# Reading a nanobody interface on a STAS/SEC14 domain protein

The target is a STAS/SEC14 domain-containing protein from Pseudoalteromonadaceae, and the sequence used here may be just one domain of it. The site combines the face of a helix near the C-terminus with neighbouring loops. The binder is a 117-residue nanobody (VHH).

Target sequence: MEFKNHYGSVSIITDGPIIIGQFSGNINARLVNDFAVDLKKHISALAGKPWAYISHSTQLLATTPDAERGFTHLFRALQGTNCIATAYMFSSSIVLNQMKRIIAQAQSPIQIMDCLFDDLDSAKAYVLKQLEFAEMAC

Starting nanobody: EVQLVESGGGLVQPGGSLTLSCAASGFLSSNSQDAWYRQAPGKKRELVAYINNSGVMNYMKSVKGRFTISRDNAKNSVYLQMNSLRAEDTAVYYCAALDLRTQDVYWGQGTLVTVSS

Folding the sequences together gives this model.
């Protein structure tokens, strides 16, 4: 489902166990909330199975301070899910710096510089390797 | 070169407990996934438990509630606490790590766990 306003947009698509968030433009807190609600529906549909997240955000310019706080809360809430892998696609140094703050504030162990990718196929390969490692006996 | 070394295997009676340890030597990124596998005689190697870099854990159905995987990043070590052991838990247990930076997979040599009266 796509959510948008005058300044930016967010949508979610899936590829099996991979949930892909697509962000464009400037993201405010309302768009973060719309994303969080839709994301939780997709997570519930996975029924507790291991899954991976890709942020496909090459067109993302920036987030507002309130949106940044919204992402921090979302990151904390997702720590209770079976998300075993994440990958990120950013073009903006502003966004990268915002993500570093979000990760630190959420006390996440993610090393963002080890999971940045230029293209979707590389990001998918990275998370699929982790899913394969985790699912060999399930 | 990264080497994984398991310890803590041995002989234990049914209903007993063991703690397996897996220590990494060399450089292994804290950005890794860790797992315990086991192989009983004449059977395929199977995943017992895993833990990812965010602390998300999963277990095979027959061990859920009895086994606990944990990681101590400061000691570069992964543990498998095994409680309420059963004869069918008898196997060689292997630790494995997936280094997310390089996508290389490393295996330990294995440690034997025997559950018998």
């Amino acid at each position: 489902m796509e959510f948008k306003n005058h300044y930016g947009s967010v949508s979610i698509i899936t590829d099996g166990p991979i949930i892909i968030g697509q962000f464009s433009g400037n993201i405010n807190a309302r768009l973060v909330n719309d994303f969080a609600v839709d994301l939780k529906k997709h997570i519930s549909a996975l029924a507790g199975k291991p899954w991976a997240y890709i942020s496909h955000s090459t067109q993302l310019l920036a987030t507002t301070p309130d949106a940044e706080r919204g992402f921090t809360h979302l990151f904390r809430a997702l720590q209770g899910t079976n998300c075993i892998a994440t990958a990120y696609m950013f073009s903006s140094s502003i966004v990268l710096n915002q993500m570093k703050r979000i990760i630190a504030q959420a006390q996440s162990p993610i090393q963002i510089m080890d999971c940045l990718f230029d293209d979707l196929d590389s990001a998918k390969a990275y998370v699929l390797k982790q899913l394969e490692f985790a699912e060999m006996a399930c | 070169e990264v080497q994984l070394v398991e310890s803590g295997g041995g002989l234990v009676q049914p209903g007993g407990s063991l703690t397996l340890s897996c220590a990494a030597s060399g450089f292994l990124s804290s950005n890794s996934q860790d797992a315990w596998y086991r192989q009983a005689p004449g059977k395929k190697r199977e995943l017992v438990a895993y833990i990812n870099n965010s602390g998300v854990m999963n277990y095979m159905k027959s061990v859920k509630g009895r086994f606990t995987i944990s990681r101590d990043n400061a000691k570069n070590s992964v543990y498998l606490q095994m409680n309420s052991l059963r004869a069918e838990d008898t196997a060689v247990y292997y630790c494995a790590a997936l280094d997310l930076r390089t996508q290389d997979v490393y295996w330990g040599q294995g440690t034997l766990v025997t559950v018998s009266s």

All structures and binding effects described here are predictions, and none has been measured. Numbering runs sequentially along each chain and follows no antibody scheme.

In the starting model, binder residues Q33, A35, A96 and L98 gather around target F133, while binder Y37 hydrogen-bonds to its backbone. CDR3 also lies against target Y126, K129 and Q130 on the same helix. Binder Y50 spans target A134 and the loop residue I84, whose backbone forms hydrogen bonds with binder Q33 and N52. Each trial makes one mutation in the running best, initially this starting design.

## CDR2 beside the target's P109 loop

Trial 1 is N53P, which is predicted to make a better binder than the starting design. Both asparagine and proline only graze target P109, so the direct contact explains little. Elsewhere, binder N31 gains contact with target Q111 and binder R101 with target D114, while binder L100 stops resting against target Y126. Proline restricts the backbone, so it may favor a CDR2 shape that seats the other loops differently. N53P is carried forward.

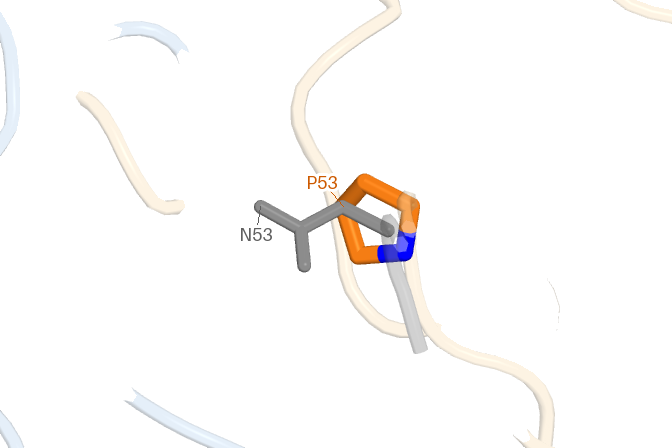
N53P, with the old side chain in gray and the new one in orange; target residues are blue in the close-ups, but none is near enough to be drawn here. In every panel, a dashed line is a polar contact in that particular model; the text counts only contacts that most of the models share.

In trial 2, the computed verdict on S54V is essentially unchanged binding. Serine lies against target P109, and valine does the same. Trading a hydroxyl for a branched hydrophobic group brings no new partner, and the running best keeps S54.

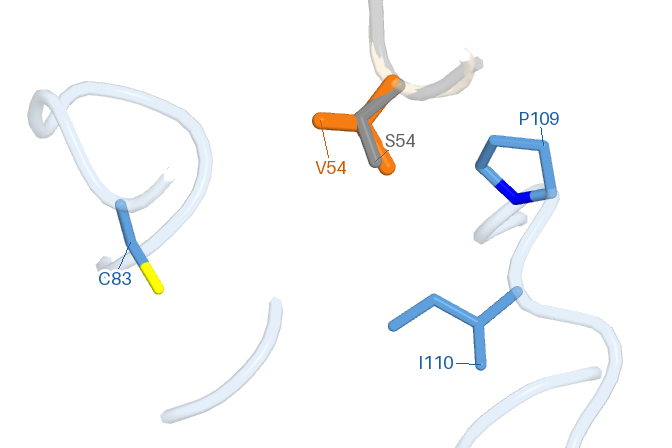
S54V, shown with target C83, P109 and I110.

## CDR3 against the target helices

With L98F, trial 3, the nanobody is predicted to grip the target far worse. Binder L98 nestles against target K129, Q130 and F133, whereas the phenylalanine variant cannot be placed on the target with confidence. Both side chains are hydrophobic, so the likely problem is shape: a larger, flat ring may not fit where leucine does. L98 stays.

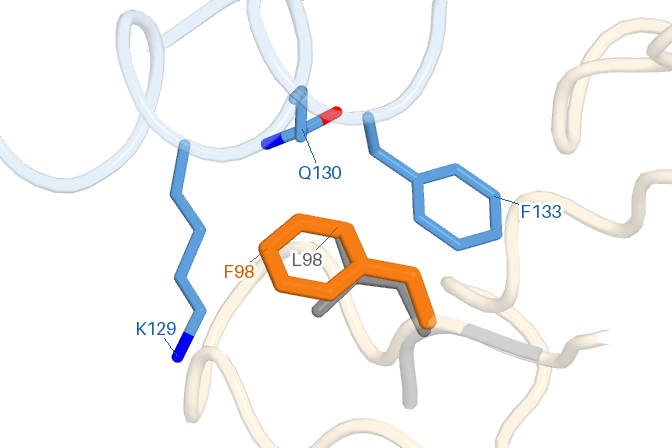
L98F laid onto the earlier design's pose, with target K129, Q130 and F133.

The R101Y mutation in trial 4 hurts predicted binding badly. Binder R101 sits against target D114, and with tyrosine there is no reliable model of the complex. A reasonable inference is that a flexible, positive side chain suits this acidic neighbour, and a neutral aromatic ring cannot stand in for it. R101 is retained.

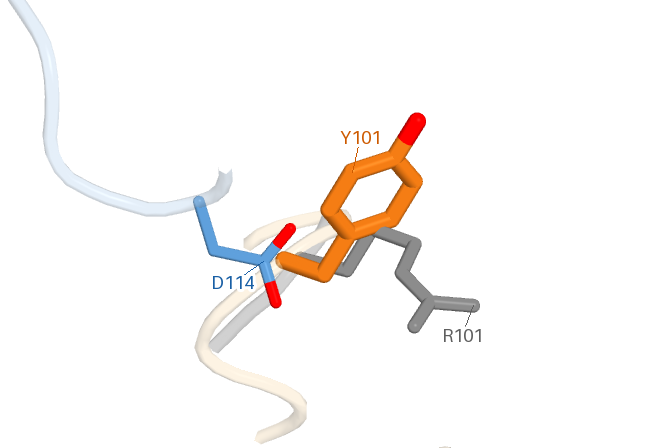
R101Y overlaid on the earlier design's pose, with target D114.

Trial 5, L98V versus the running best: far worse in the prediction. Leucine's contacts with target K129, Q130 and F133 give way to an uncertain binding mode. Valine is shorter and branches next to the backbone, so it may fail to reach the helix. Taken with L98F, this suggests that hydrophobicity alone is not enough and that leucine's length and shape matter. The mutation is dropped.

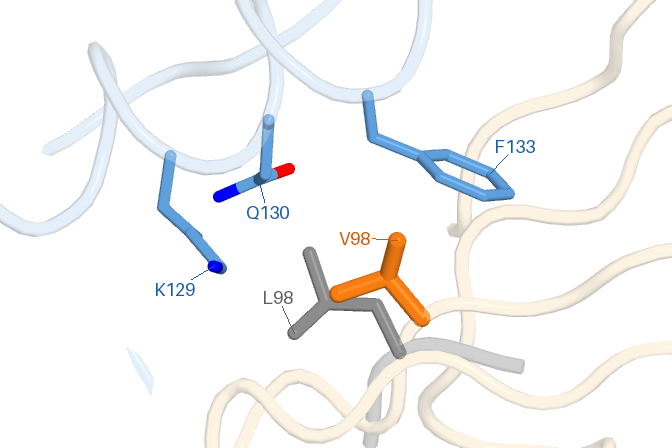
L98V, shown with target K129, Q130 and F133.

## The flanks of CDR2 and CDR3

Against the running best, Y59P in trial 6 is predicted to leave the nanobody a poorer binder. Y59, at the end of CDR2, only brushes target M136, yet the proline variant has no dependable placement. So light a contact hardly explains the result. Proline removes a backbone NH and may disturb the strand supporting CDR2. Y59 stays.

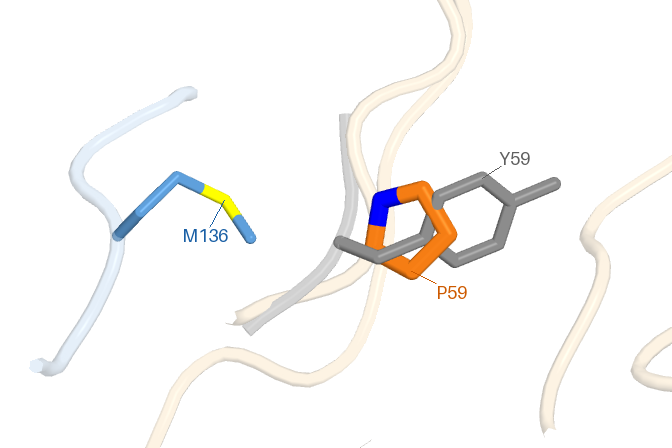
Y59P laid onto the earlier design's pose, with target M136.

For trial 7, the modelled verdict on Q103W is greatly reduced binding. Q103 in CDR3 leans on target Y126 and makes a backbone hydrogen bond to target K129. The tryptophan variant gives no trustworthy complex to compare. Its bulky ring system may crowd the helix and displace the loop, which could cost even a backbone bond. Q103 is kept.

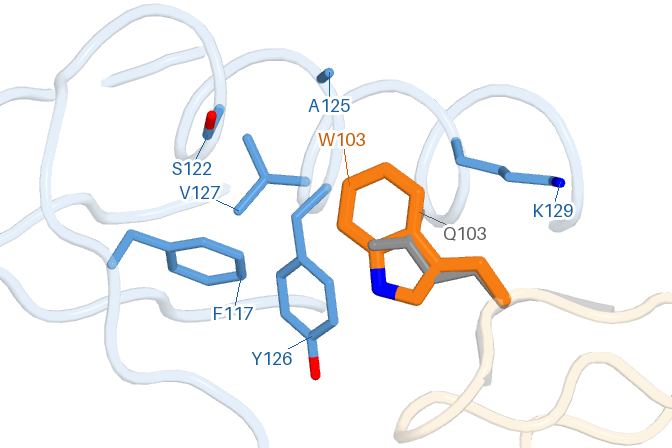
Q103W overlaid on the earlier design's pose, with nearby target residues including F117, Y126 and K129.

With M57I, trial 8, the nanobody is expected to hold the target better. Neither methionine nor isoleucine makes a lasting target contact from this CDR2 position, but binder Y50 now reaches target F133. The benefit is presumably indirect: isoleucine favors extended backbone and may steady the part of the binder that presents Y50. M57I joins N53P in the running best.

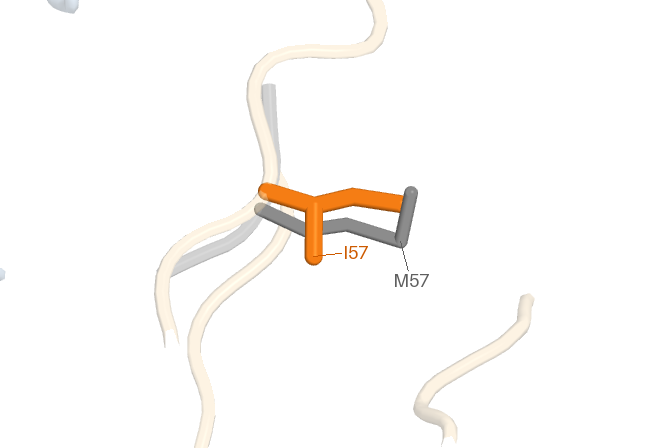
M57I, with no target residue close enough to be drawn.

Trial 9 applies Q103W to this updated design, and the mutation severely hurts predicted binding. Glutamine again provides the contact with target Y126 and the backbone hydrogen bond to target K129, and tryptophan again leaves the binding mode unresolved. The change in CDR2 apparently does nothing to accommodate it, so Q103 remains.

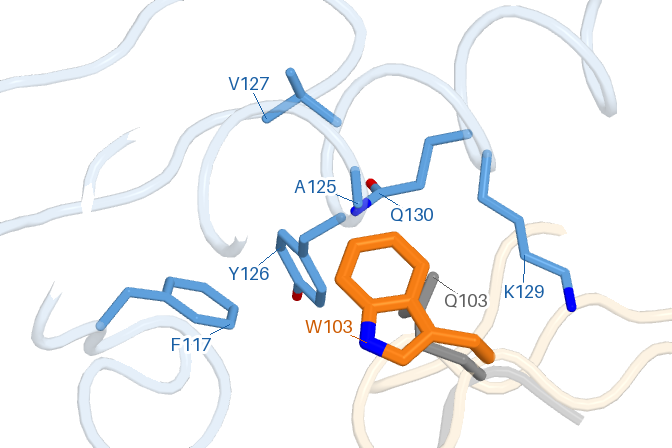
Q103W laid onto the earlier design's pose, with nearby target residues including Y126, K129 and Q130.

Trial 10 compares N58L with the running best, and the prediction comes out better. In CDR2, asparagine hydrogen-bonds to target N82, whereas leucine settles against target P50. The hydrogen bond from binder N52 to the backbone of target I84 also disappears. Exposed hydrogen bonds compete with water and are often worth little, so covering a nonpolar proline ring plausibly outweighs these losses. N58L is carried forward with N53P and M57I.

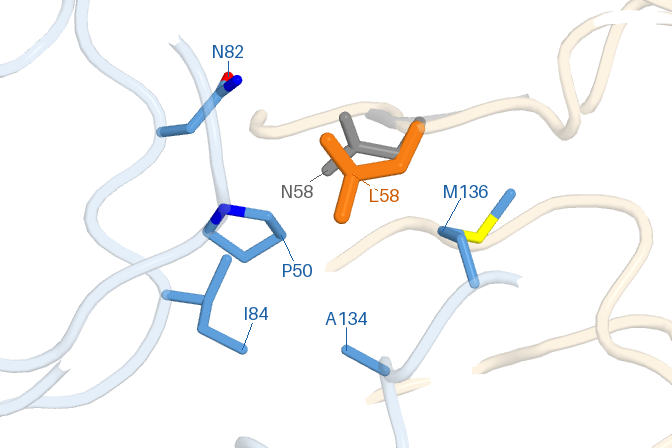
N58L, shown with target P50, N82, I84, A134 and M136.

## Around target F133 and across to D114

In trial 11, A35L is predicted to give a poorer binder than the running best. A35 in CDR1 touches target F133. Leucine keeps that contact and adds target M136, and the bond between binder N52 and target I84 returns. However, binder Y37 loses its hydrogen bond to the F133 backbone, and binder L47 and P53 lose touch with target A134 and P109, respectively. The extra bulk seems to shift the surrounding interface, and A35 stays.

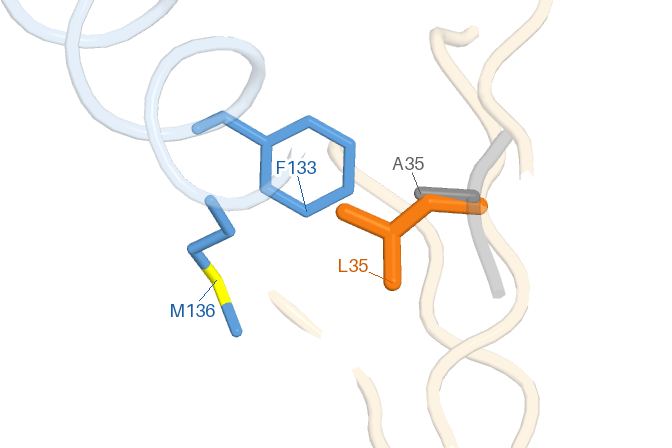
A35L, shown with target F133 and M136.

The computed verdict on V105E, trial 12, is about the same binding. Glutamate preserves this CDR3 residue's contact with target F133, although binder P53 slips away from target P109. Its methylene groups may meet the ring while the charge stays in water. The running best keeps valine.

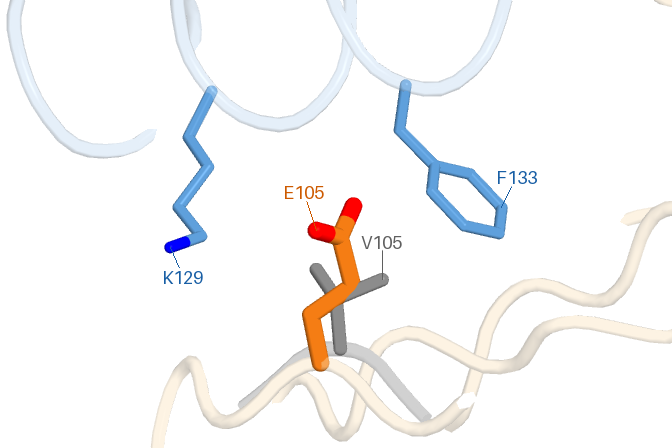
V105E, shown with target K129 and F133.

With V105I in trial 13, the modelled grip on the target is about the same. Isoleucine touches target F133 as valine does and also extends to target K129, with no evident benefit. Together with V105E, this suggests a tolerant spot at the rim of the F133 pocket. The mutation is not adopted.

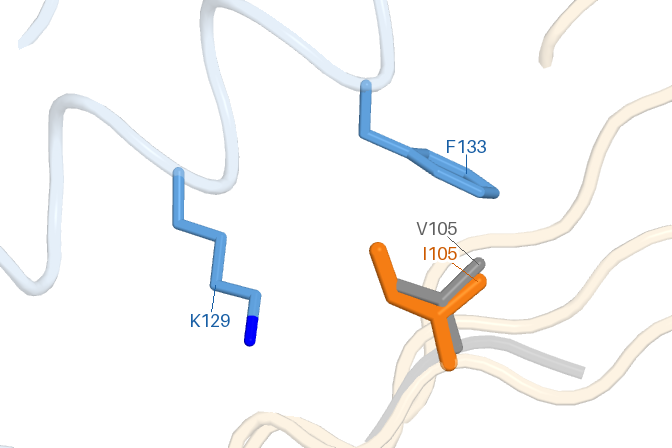
V105I, shown with target K129 and F133.

The Y50D mutation in trial 14 hurts predicted binding greatly. Y50 in CDR2 covers target I84, F133 and A134, a hydrophobic patch joining loop and helix. The aspartate variant cannot be positioned reliably. Aspartate is probably too short to span the patch, and burying its charge among nonpolar groups would be costly. Y50 is retained.

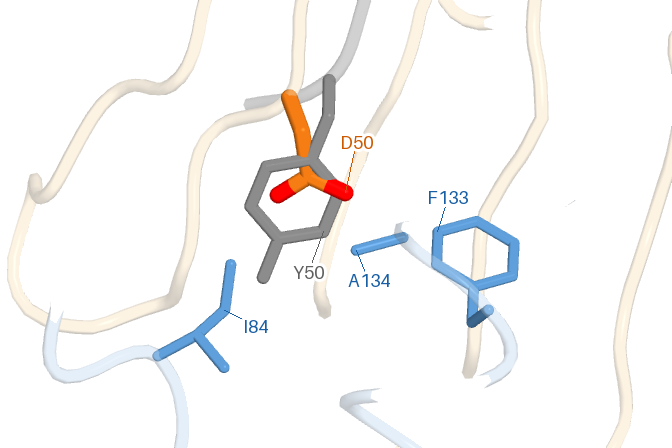
Y50D, shown with target I84, F133 and A134.

Trial 15, R101K versus the running best: predicted to be roughly equivalent. Lysine maintains the CDR3 contact with target D114, though binder N31 loses its hydrogen bond to that aspartate. Set beside R101Y, this supports the idea that a long, positive side chain matters more than arginine in particular. The running best keeps R101.

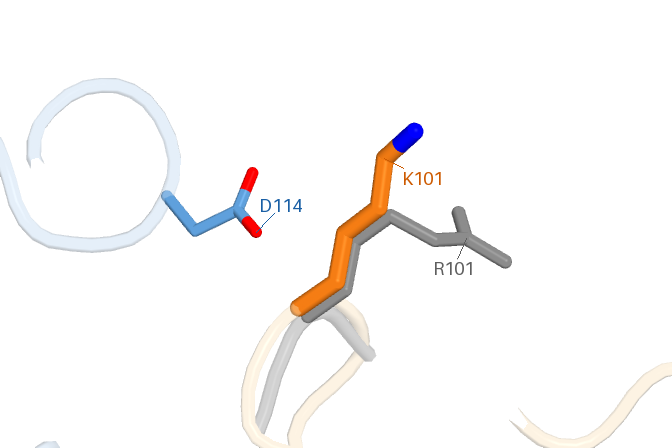
R101K, shown with target D114.

Against the running best, A35F in trial 16 is predicted to make a far poorer binder. Phenylalanine contacts target F133 as alanine does, but binder Q33, Y50 and A96 all lose their contact with it. The new ring probably takes up the space that F133 would occupy. As with A35L, the inference is that alanine is useful because it leaves room, and it stays.

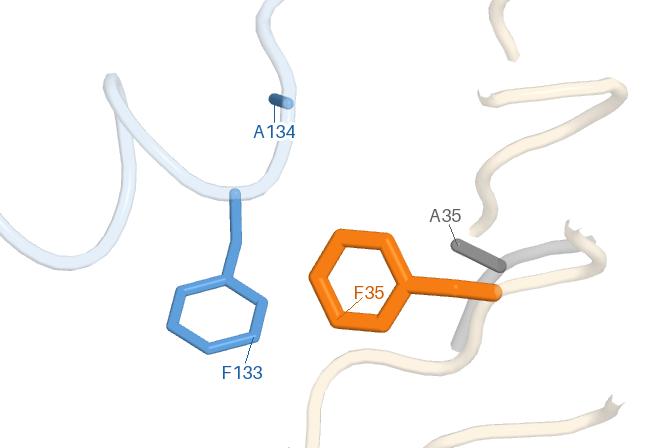
A35F, shown with target F133 and A134.

In trial 17, the predicted verdict on D34F is reduced binding. Either side chain at this CDR1 position only skims target F133. The losses are farther away: binder P53 leaves target P109, and binder L100 and Q103 lose their backbone hydrogen bonds to target Y126 and K129, respectively. The local contact does not explain this, though a large aromatic residue might alter how the binder's loops sit together. D34 is kept.

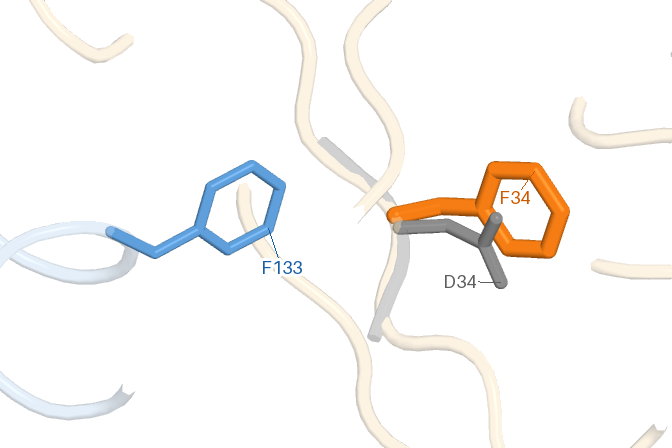
D34F, shown with target F133.

## The whole interface

The best design overall comes from trial 10 and carries N53P, M57I and N58L, all in CDR2. It is predicted to bind far better than the start, and its interface is modelled with confidence.

Final nanobody: EVQLVESGGGLVQPGGSLTLSCAASGFLSSNSQDAWYRQAPGKKRELVAYINPSGVILYMKSVKGRFTISRDNAKNSVYLQMNSLRAEDTAVYYCAALDLRTQDVYWGQGTLVTVSS

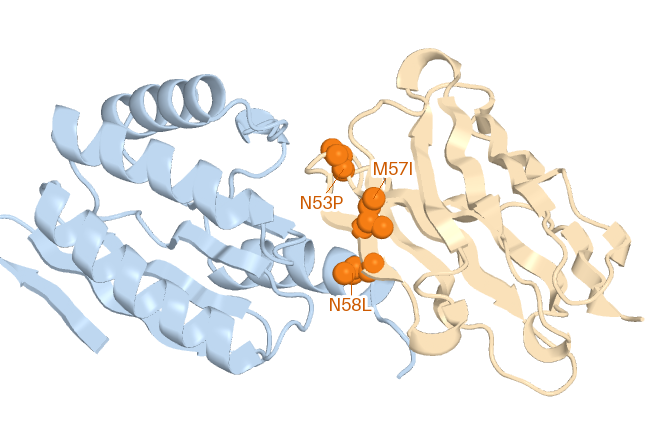
The whole final complex, with the target in pale blue, the binder in pale orange and the side chains that differ from the start as orange spheres.

The predictions favor a binder that surrounds target F133 while leaving room for its ring. Binder Q33, A35, Y50, A96, L98 and V105 line that pocket. Among the variants tried, position 35 does best with small alanine, 50 with aromatic tyrosine and 98 with leucine, while 105 also accepts glutamate or isoleucine. In the model, binder Y37 hydrogen-bonds to the target F133 backbone, and binder Q33 to target Q130 and the I84 backbone, although neither position is varied here.

Beyond the pocket, the predictions favor a long, positive side chain at binder 101 facing target D114, glutamine at 103 beside target Y126, and hydrophobic leucine at 58 against target P50. Proline at 53 and isoleucine at 57 are also preferred, probably for shaping the binder. They argue against extra bulk at 35, a shorter or aromatic replacement at 98, aspartate at 50, proline at 59, and the aromatic residues tried at 34, 101 and 103.